Biochemist: What surface does this minibinder cover?

Structural biologist: A patch of the Xcc1710-like domain-containing protein from Pseudomonadota, where strands lie beside a helix and nonpolar side chains mix with charged ones. The binder's first helix runs across it, with the second along one edge.

Biochemist: The target is: MKLSPLLSKDKQVIKAYDSSGFDVNGKHYNASIFVTSNQTEIWNVEGDPQKLKYSDFEEYISNKNLDVLLVGTGIKFVMIPQQLRQSMRNVGIGVECMDTAAGCRTYNILLSEGRSVAAALMIAG

The starting binder is: MSKREEILAFIRVYSRAIKDFENPEEGDEVLANMAAQVREIAKTPEEFERLLEAKVEKYMRRRQ

A model of the two together, with the target as the first chain:
């Protein structure tokens, strides 16, 4: 069977973002999200990045073989706890923290390069 | 060269440089292309970061 593969093998590309949420491949999410190349999930976190813990990511990163995790902290950059960074390093994941807008764009670039990346993005509103 | 450390190095340079672009979509393309070029010659993540920073600085200087 010959079928056009358009959209049949879509990577999860962040098409748009604003204060109300995210558009990932035409689907709208009005909450924080955790995005990998093949899956977008609602990320159930409270809105304070300084209180983020490994347990906030554990079920999302499990069995995904990620090299890097991007953390988008909302409308402005907020530093995440050092203990979180160390916990992620212990499982082989590098973490970079940025505002959510930068996180969306950085994720798309790394995704387009075939990198093993995920983005945990707090809503920017 | 370590894939994780190279990716982290790119992110550090990108996050600083992108702020100087009036059009972020143009900046994304320019920075990604520069990174691809430096990746072909850099032997360590530290060299990658240093060479990429230098390439970005030269590019920005020429636009002024």
């Amino acid at each position: 069977m010959k079928l056009s593969p358009l959209l049949s093998k879509d990577k999860q590309v962040i098409k748009a973002y604003d204060s109300s949420g995210f558009d990932v491949n035409g689907k709208h999410y009005n909450a924080s999200i955790f995005v990998t190349s093949n899956q977008t999930e609602i990320w159930n976190v409270e809105g304070d990045p300084q209180k983020l813990k490994y347990s906030d990511f554990e079920e999302y990163i499990s069995n995904k073989n990620l090299d890097v995790l991007l953390v988008g902290t909302g409308i402005k950059f907020v530093m995440i706890p050092q203990q979180l960074r160390q916990s992620m390093r212990n499982v082989g994941i590098g973490v970079e923290c940025m505002d959510t807008a930068a996180g969306c764009r950085t994720y798309n670039i790394l995704l387009s390069e075939g990198r093993s990346v995920a983005a945990a993005l707090m809503i920017a509103g | 060269m370590s894939k994780r450390e190279e990716i982290l190095a790119f992110i550090r340079v990108y996050s600083r440089a992108i702020k100087d672009f009036e059009n972020p979509e143009e900046g994304d393309e320019v920075l990604a292309n520069m990174a691809a070029q430096v990746r072909e010659i850099a032997k360590t993540p530290e060299e990658f970061e240093r060479l990429l920073e230098a390439k970005v600085e030269k590019y920005m200087r020429r636009r002024q």

What is the evidence?

Structural biologist: Every structure and outcome here is a model's prediction, untested by experiment.

Biochemist: Round one changes binder Ile7, against target Val68, Leu110 and Arg115, and Ile11, against target Glu96 and Leu110. What happens to affinity with I7M and I11L?

Structural biologist: Predicted affinity falls sharply, and no reliable binding position emerges. Both replacements are nonpolar, so shape probably matters, though either could be responsible.

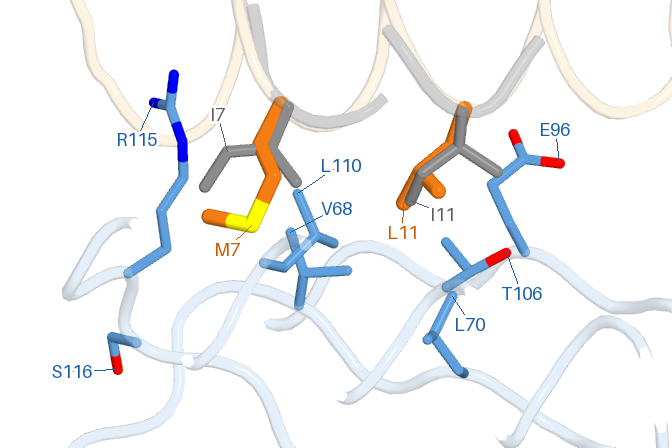
I7M and I11L near target Val68, Glu96 and Leu110, with old side chains gray, new ones orange and target residues blue. Here and below, any dashes link polar atoms that lie close in one sampled model; the description keeps to bonds found in a majority of the models.

Biochemist: Binder Pro24, in the second helix, rests on target Arg105. How would P24K change the interaction?

Structural biologist: It would strengthen it, the model predicts, making this the current lead. Lys24 rests on the same arginine, so the contacts don't explain the gain.

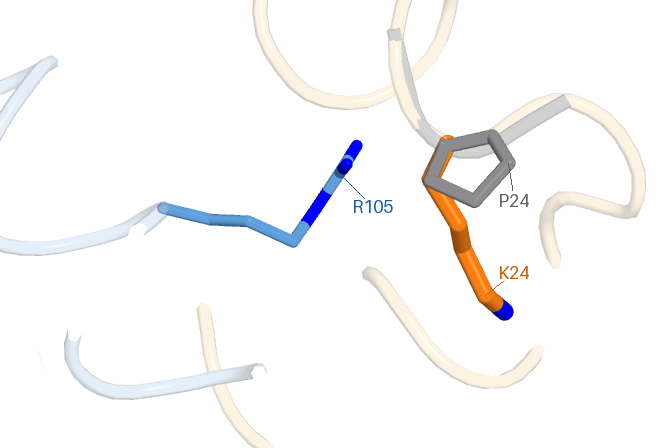
P24K beside target Arg105.

Biochemist: Binder Ser15, Leu31 and Val38 make no lasting target contact. Would a variant with S15R, L31I and V38L outcompete the current lead?

Structural biologist: Yes, it is predicted to, and all three carry forward. Arg15 lies against target Phe77 and Met98, forms a salt bridge with Glu96 and hydrogen-bonds to the Cys97 backbone. Binder Leu8, Ile11 and Arg12 gain contacts too, while positions 31 and 38 stay uninvolved. Arginine's reach and charge are the likeliest cause, though that change isn't isolated.

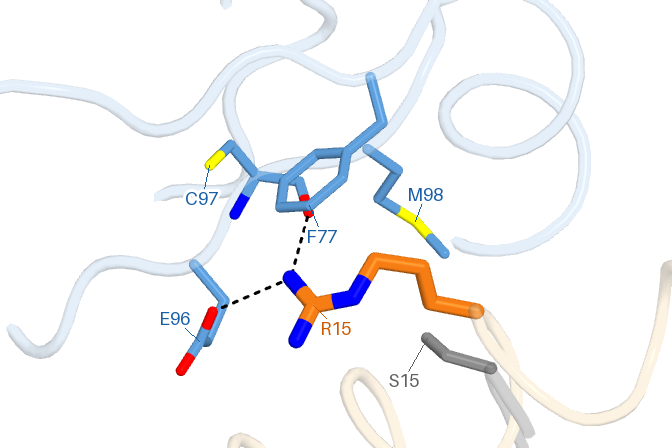
S15R with target Phe77, Glu96, Cys97 and Met98.

Biochemist: Besides that Arg15 network, binder Glu25 grazes target Arg105, and binder Asp28 pairs with Arg105 and touches Ile109. What do R15S, E25D and D28P do to affinity?

Structural biologist: Computed affinity falls. Ser15 retains only target Met98, Asp25 loses contact, and Pro28 just brushes Arg105. The lost salt bridges probably contribute, and proline may disturb the helix.

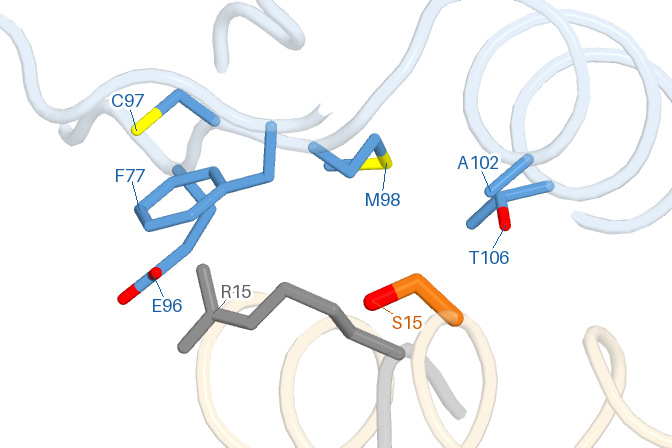
R15S with target Phe77, Glu96, Cys97 and Met98.

Biochemist: In the first helix, binder Glu5 and Glu6 form salt bridges with target Arg89 and Arg115, respectively. How would E5F and E6D affect the interaction?

Structural biologist: They would weaken it greatly, by prediction. Asp6 keeps its bridge, but Phe5 finds no partner, and binder Leu8, Ile11 and Arg12 lose strand contacts. The missing charge or the shorter acid may shift the helix.

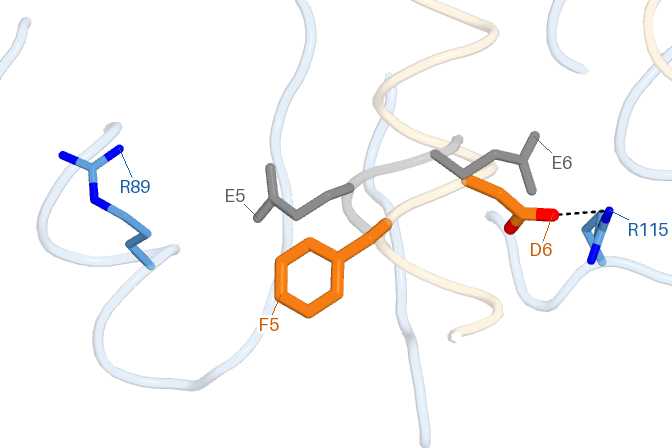
E5F and E6D with target Arg89 and Arg115.

Biochemist: Binder Arg4, near target Arg89, touches Gly94 and hydrogen-bonds to the Gly92 backbone. Binder Arg12 pairs with target Glu96. Would R4Y with R12N beat the current lead?

Structural biologist: No, it is expected to lose badly. Tyr4 sits against target Val68 and Gly94 without the hydrogen bond, Asn12 loses contact, and binder Leu8 gives up much of its packing. The arginines may help hold the helix against the strands.

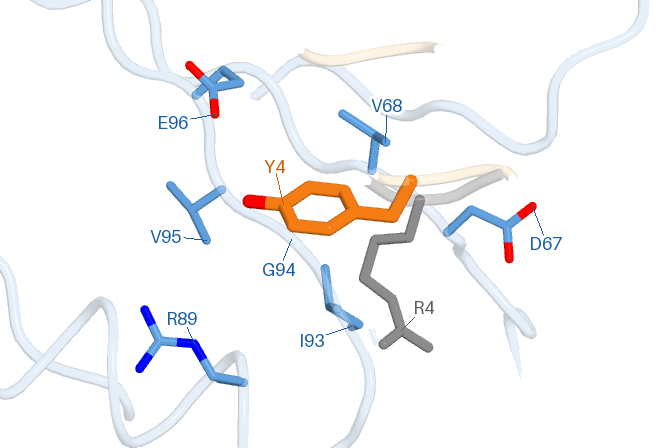
R4Y with target Asp67, Val68, Arg89 and Gly94.

Biochemist: Binder Ile11 now contacts target Leu70, Glu96, Met98 and Leu110, while binder Ala32 skims target Ile109 and Glu113. What happens to affinity with I11L and A32V?

Structural biologist: Modelled affinity drops steeply. Val32 settles against target Ile109, but Leu11 loses Met98, and binder Leu8 and Phe10 shed contacts. Leucine's different branching may fit poorly here, although it never appears alone.

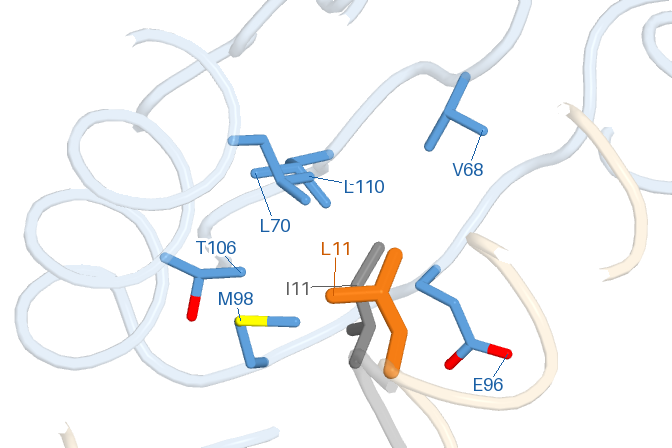
I11L among target Leu70, Glu96, Met98 and Leu110.

Biochemist: Binder Arg15 still spans target Phe77, Glu96, Cys97 and Met98, and binder Glu25 grazes target Arg105. How would R15H and E25K alter the interaction?

Structural biologist: They would weaken it in the model. His15 keeps only target Met98, and Lys25 still grazes Arg105, now with a like charge. Histidine, shorter and mostly neutral, probably cannot replace arginine, but either change could matter.

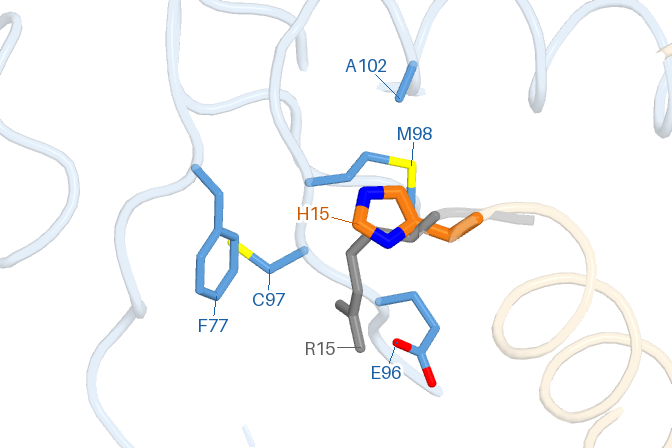
R15H with target Phe77, Glu96, Cys97 and Met98.

Biochemist: Between binder Ile11 and Arg15, with the contacts we've covered, Tyr14 lies on target Met98, Ala102, Thr106 and Ile109. Would I11A, Y14R and R15S together outcompete the current lead?

Structural biologist: No, the prediction puts them far behind. Ala11 touches only target Glu96, and Ser15 makes glancing contacts. Arg14 hydrogen-bonds to target Thr106 but brings positive charge beside Arg105. That repulsion and the lost Arg15 network are plausible causes, though the changes can't be separated.

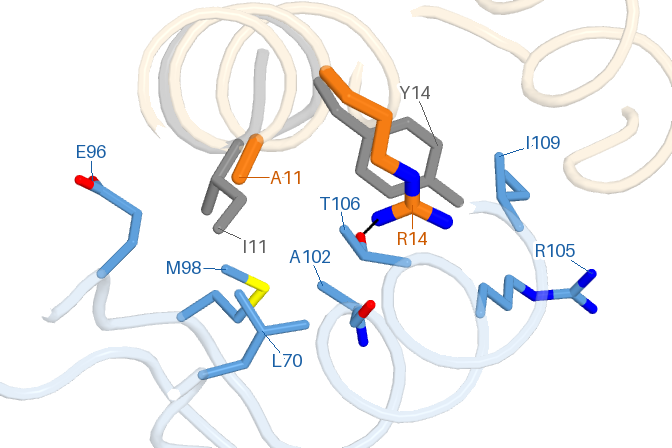
I11A and Y14R with target Glu96, Met98, Arg105 and Thr106.

Biochemist: Binder Glu40, in the second helix, has no stable target contact. What does E40K do to affinity?

Structural biologist: Predicted affinity holds steady, and the current lead stays. Binder Tyr14 loses target Ala102, but Lys40 touches nothing on the target, probably explaining why the charge reversal matters little.

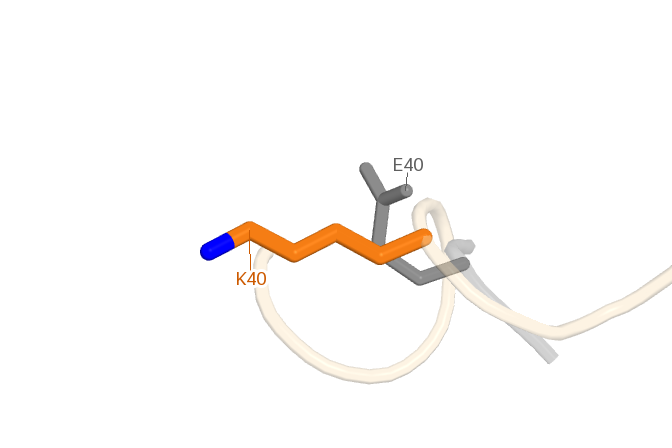
E40K, with no target residue close enough to draw.

Biochemist: Binder Ala17, in the first helix, also lacks a target partner. How would A17Y change the interaction?

Structural biologist: It likely wouldn't, according to the model, so it isn't kept. The ring finds no lasting contact, and bulk alone apparently adds nothing.

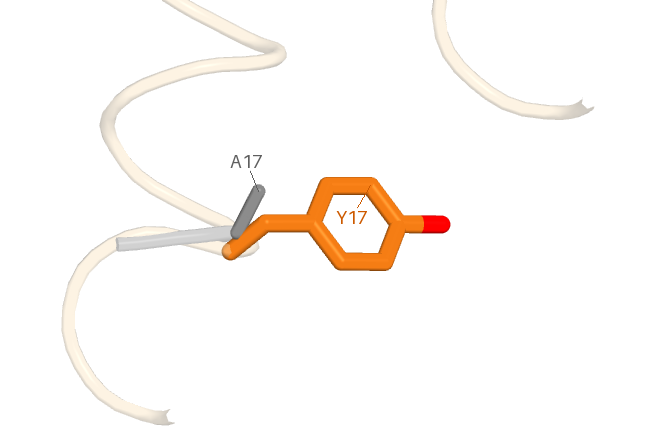
A17Y, with no target residue within drawing range.

Biochemist: Binder Leu8 covers target Val68 and Gly94 through Glu96, and Tyr14 lies along the target helix. Binder Arg39 pairs with target Glu113 beside Arg115. Would L8N, Y14T and R39K beat the current lead?

Structural biologist: No, they are predicted to lose heavily, with no dependable bound arrangement. Lysine preserves the charge, so I suspect the loss of nonpolar surface at positions 8 and 14.

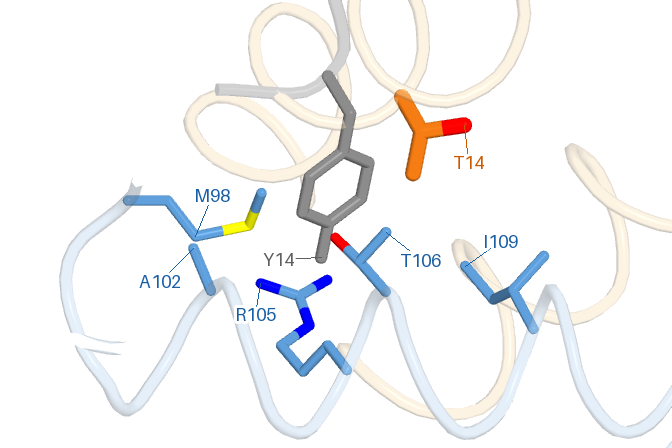
Y14T with target Met98, Ala102, Thr106 and Ile109.

Biochemist: Binder Leu8 and Ile11 pack on the strands, and Arg12 pairs with target Glu96. What happens to affinity with L8H, I11E and R12N?

Structural biologist: Expected affinity plunges, and the model cannot place the binder with confidence. Polar groups would enter a largely nonpolar patch, with an acid near target Glu96 and its Arg12 partner gone. Any of these could contribute.

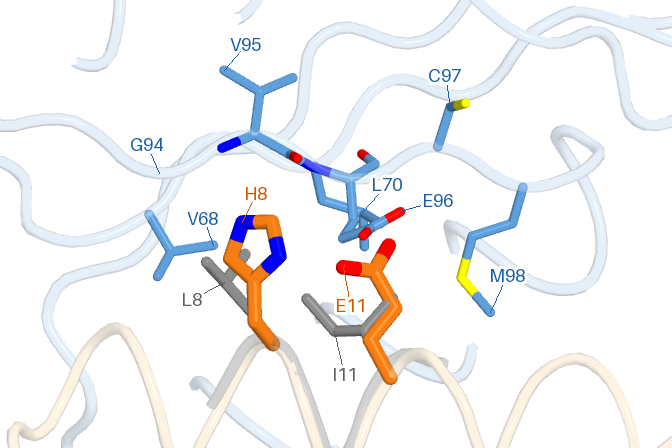
L8H and I11E, overlaid on the earlier design's pose, near target Val68, Leu70 and Glu96.

Biochemist: Binder Ile11 sits among target Leu70, Glu96, Met98 and Leu110. How would I11Y alone change the interaction?

Structural biologist: It would weaken it severely, the model suggests, leaving no convincing placement. The ring is probably too large for that space.

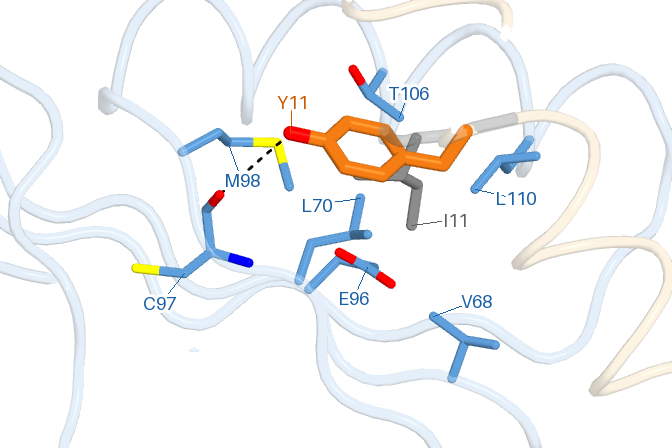
I11Y among target Leu70, Glu96, Met98 and Leu110.

Biochemist: Take that same Ile11, plus binder Glu29, which has no steady target contact. Would I11A with E29R outcompete the current lead?

Structural biologist: Yes, it is predicted to, and it becomes the current lead. Ala11 touches only target Glu96, and Arg29 has no partner. Binder Arg4 shifts from target Gly94 to Val68, while binder Tyr14 trades Met98 and Thr106 for Arg105. A small side chain may let the helix reseat, or Arg29 may act indirectly. Either way, alanine alone seems unlikely to explain the earlier loss alongside Y14R and R15S.

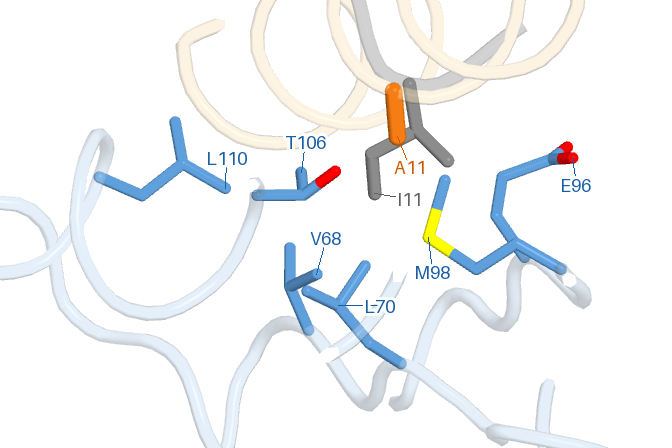
I11A with target Leu70, Glu96, Met98 and Leu110.

Biochemist: Binder Glu25 now forms a salt bridge with target Arg105, while binder Arg16 and loop residue Glu22 make no regular contact. What do R16Y, E22P and E25D do to affinity?

Structural biologist: Computed affinity falls a long way. Tyr16 only brushes target Phe77, Pro22 makes no contact, and Asp25 loses the bridge. Binder Arg15 also nears the like-charged target Arg85. Aspartate may be too short, and proline may distort the loop.

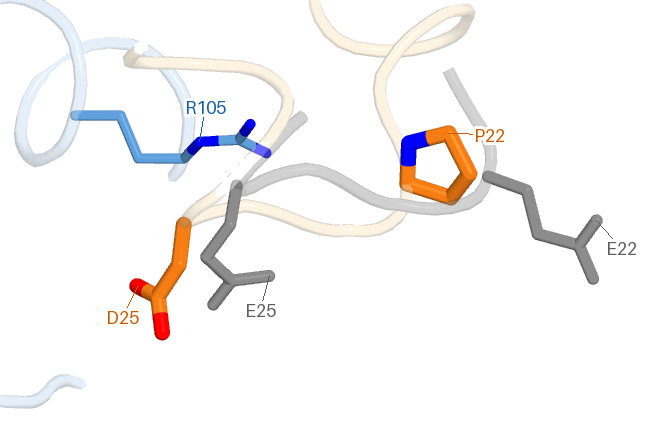
E22P and E25D with target Arg105.

Biochemist: Which design comes out best overall?

Structural biologist: The one carrying I11A, S15R, P24K, E29R, L31I and V38L. It is predicted to bind far better than the start, with a confidently modelled interface.

Its sequence is: MSKREEILAFARVYRRAIKDFENKEEGDRVIANMAAQLREIAKTPEEFERLLEAKVEKYMRRRQ

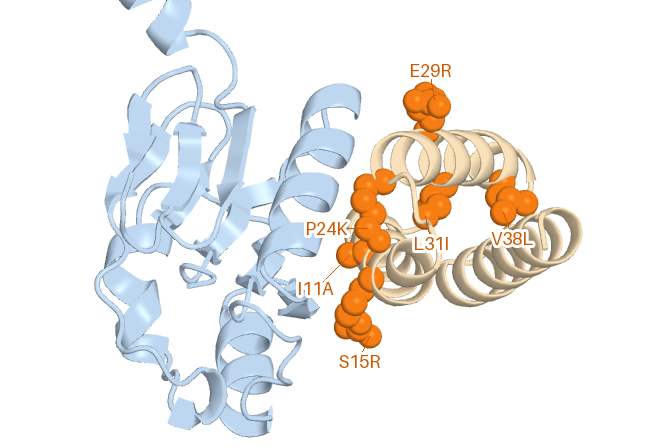
The final complex, with the target pale blue, the binder pale orange and side chains that differ from the start as orange spheres.

Biochemist: So what does this target want from a binder?

Structural biologist: The predictions favor a helix with nonpolar Ile7, Leu8 and Phe10 covering target Val68, Ile109 and Leu110, and aromatic Tyr14 against the target helix. Alanine suits position 11 in the best design. Around these, they favor binder Arg12 and Arg15 at target Glu96, and binder Arg4 reaching the Gly92 backbone. Binder Glu6 meets target Arg115, binder Glu25 and Asp28 meet Arg105, and binder Arg39 meets Glu113. Lysine is preferred to proline at binder position 24.

They argue against tyrosine at binder position 11. Less firmly, since those changes come in groups, they discourage leucine or glutamate there, polar residues at 8, replacing Tyr14 or Glu5, and shortening the side chains that form salt bridges.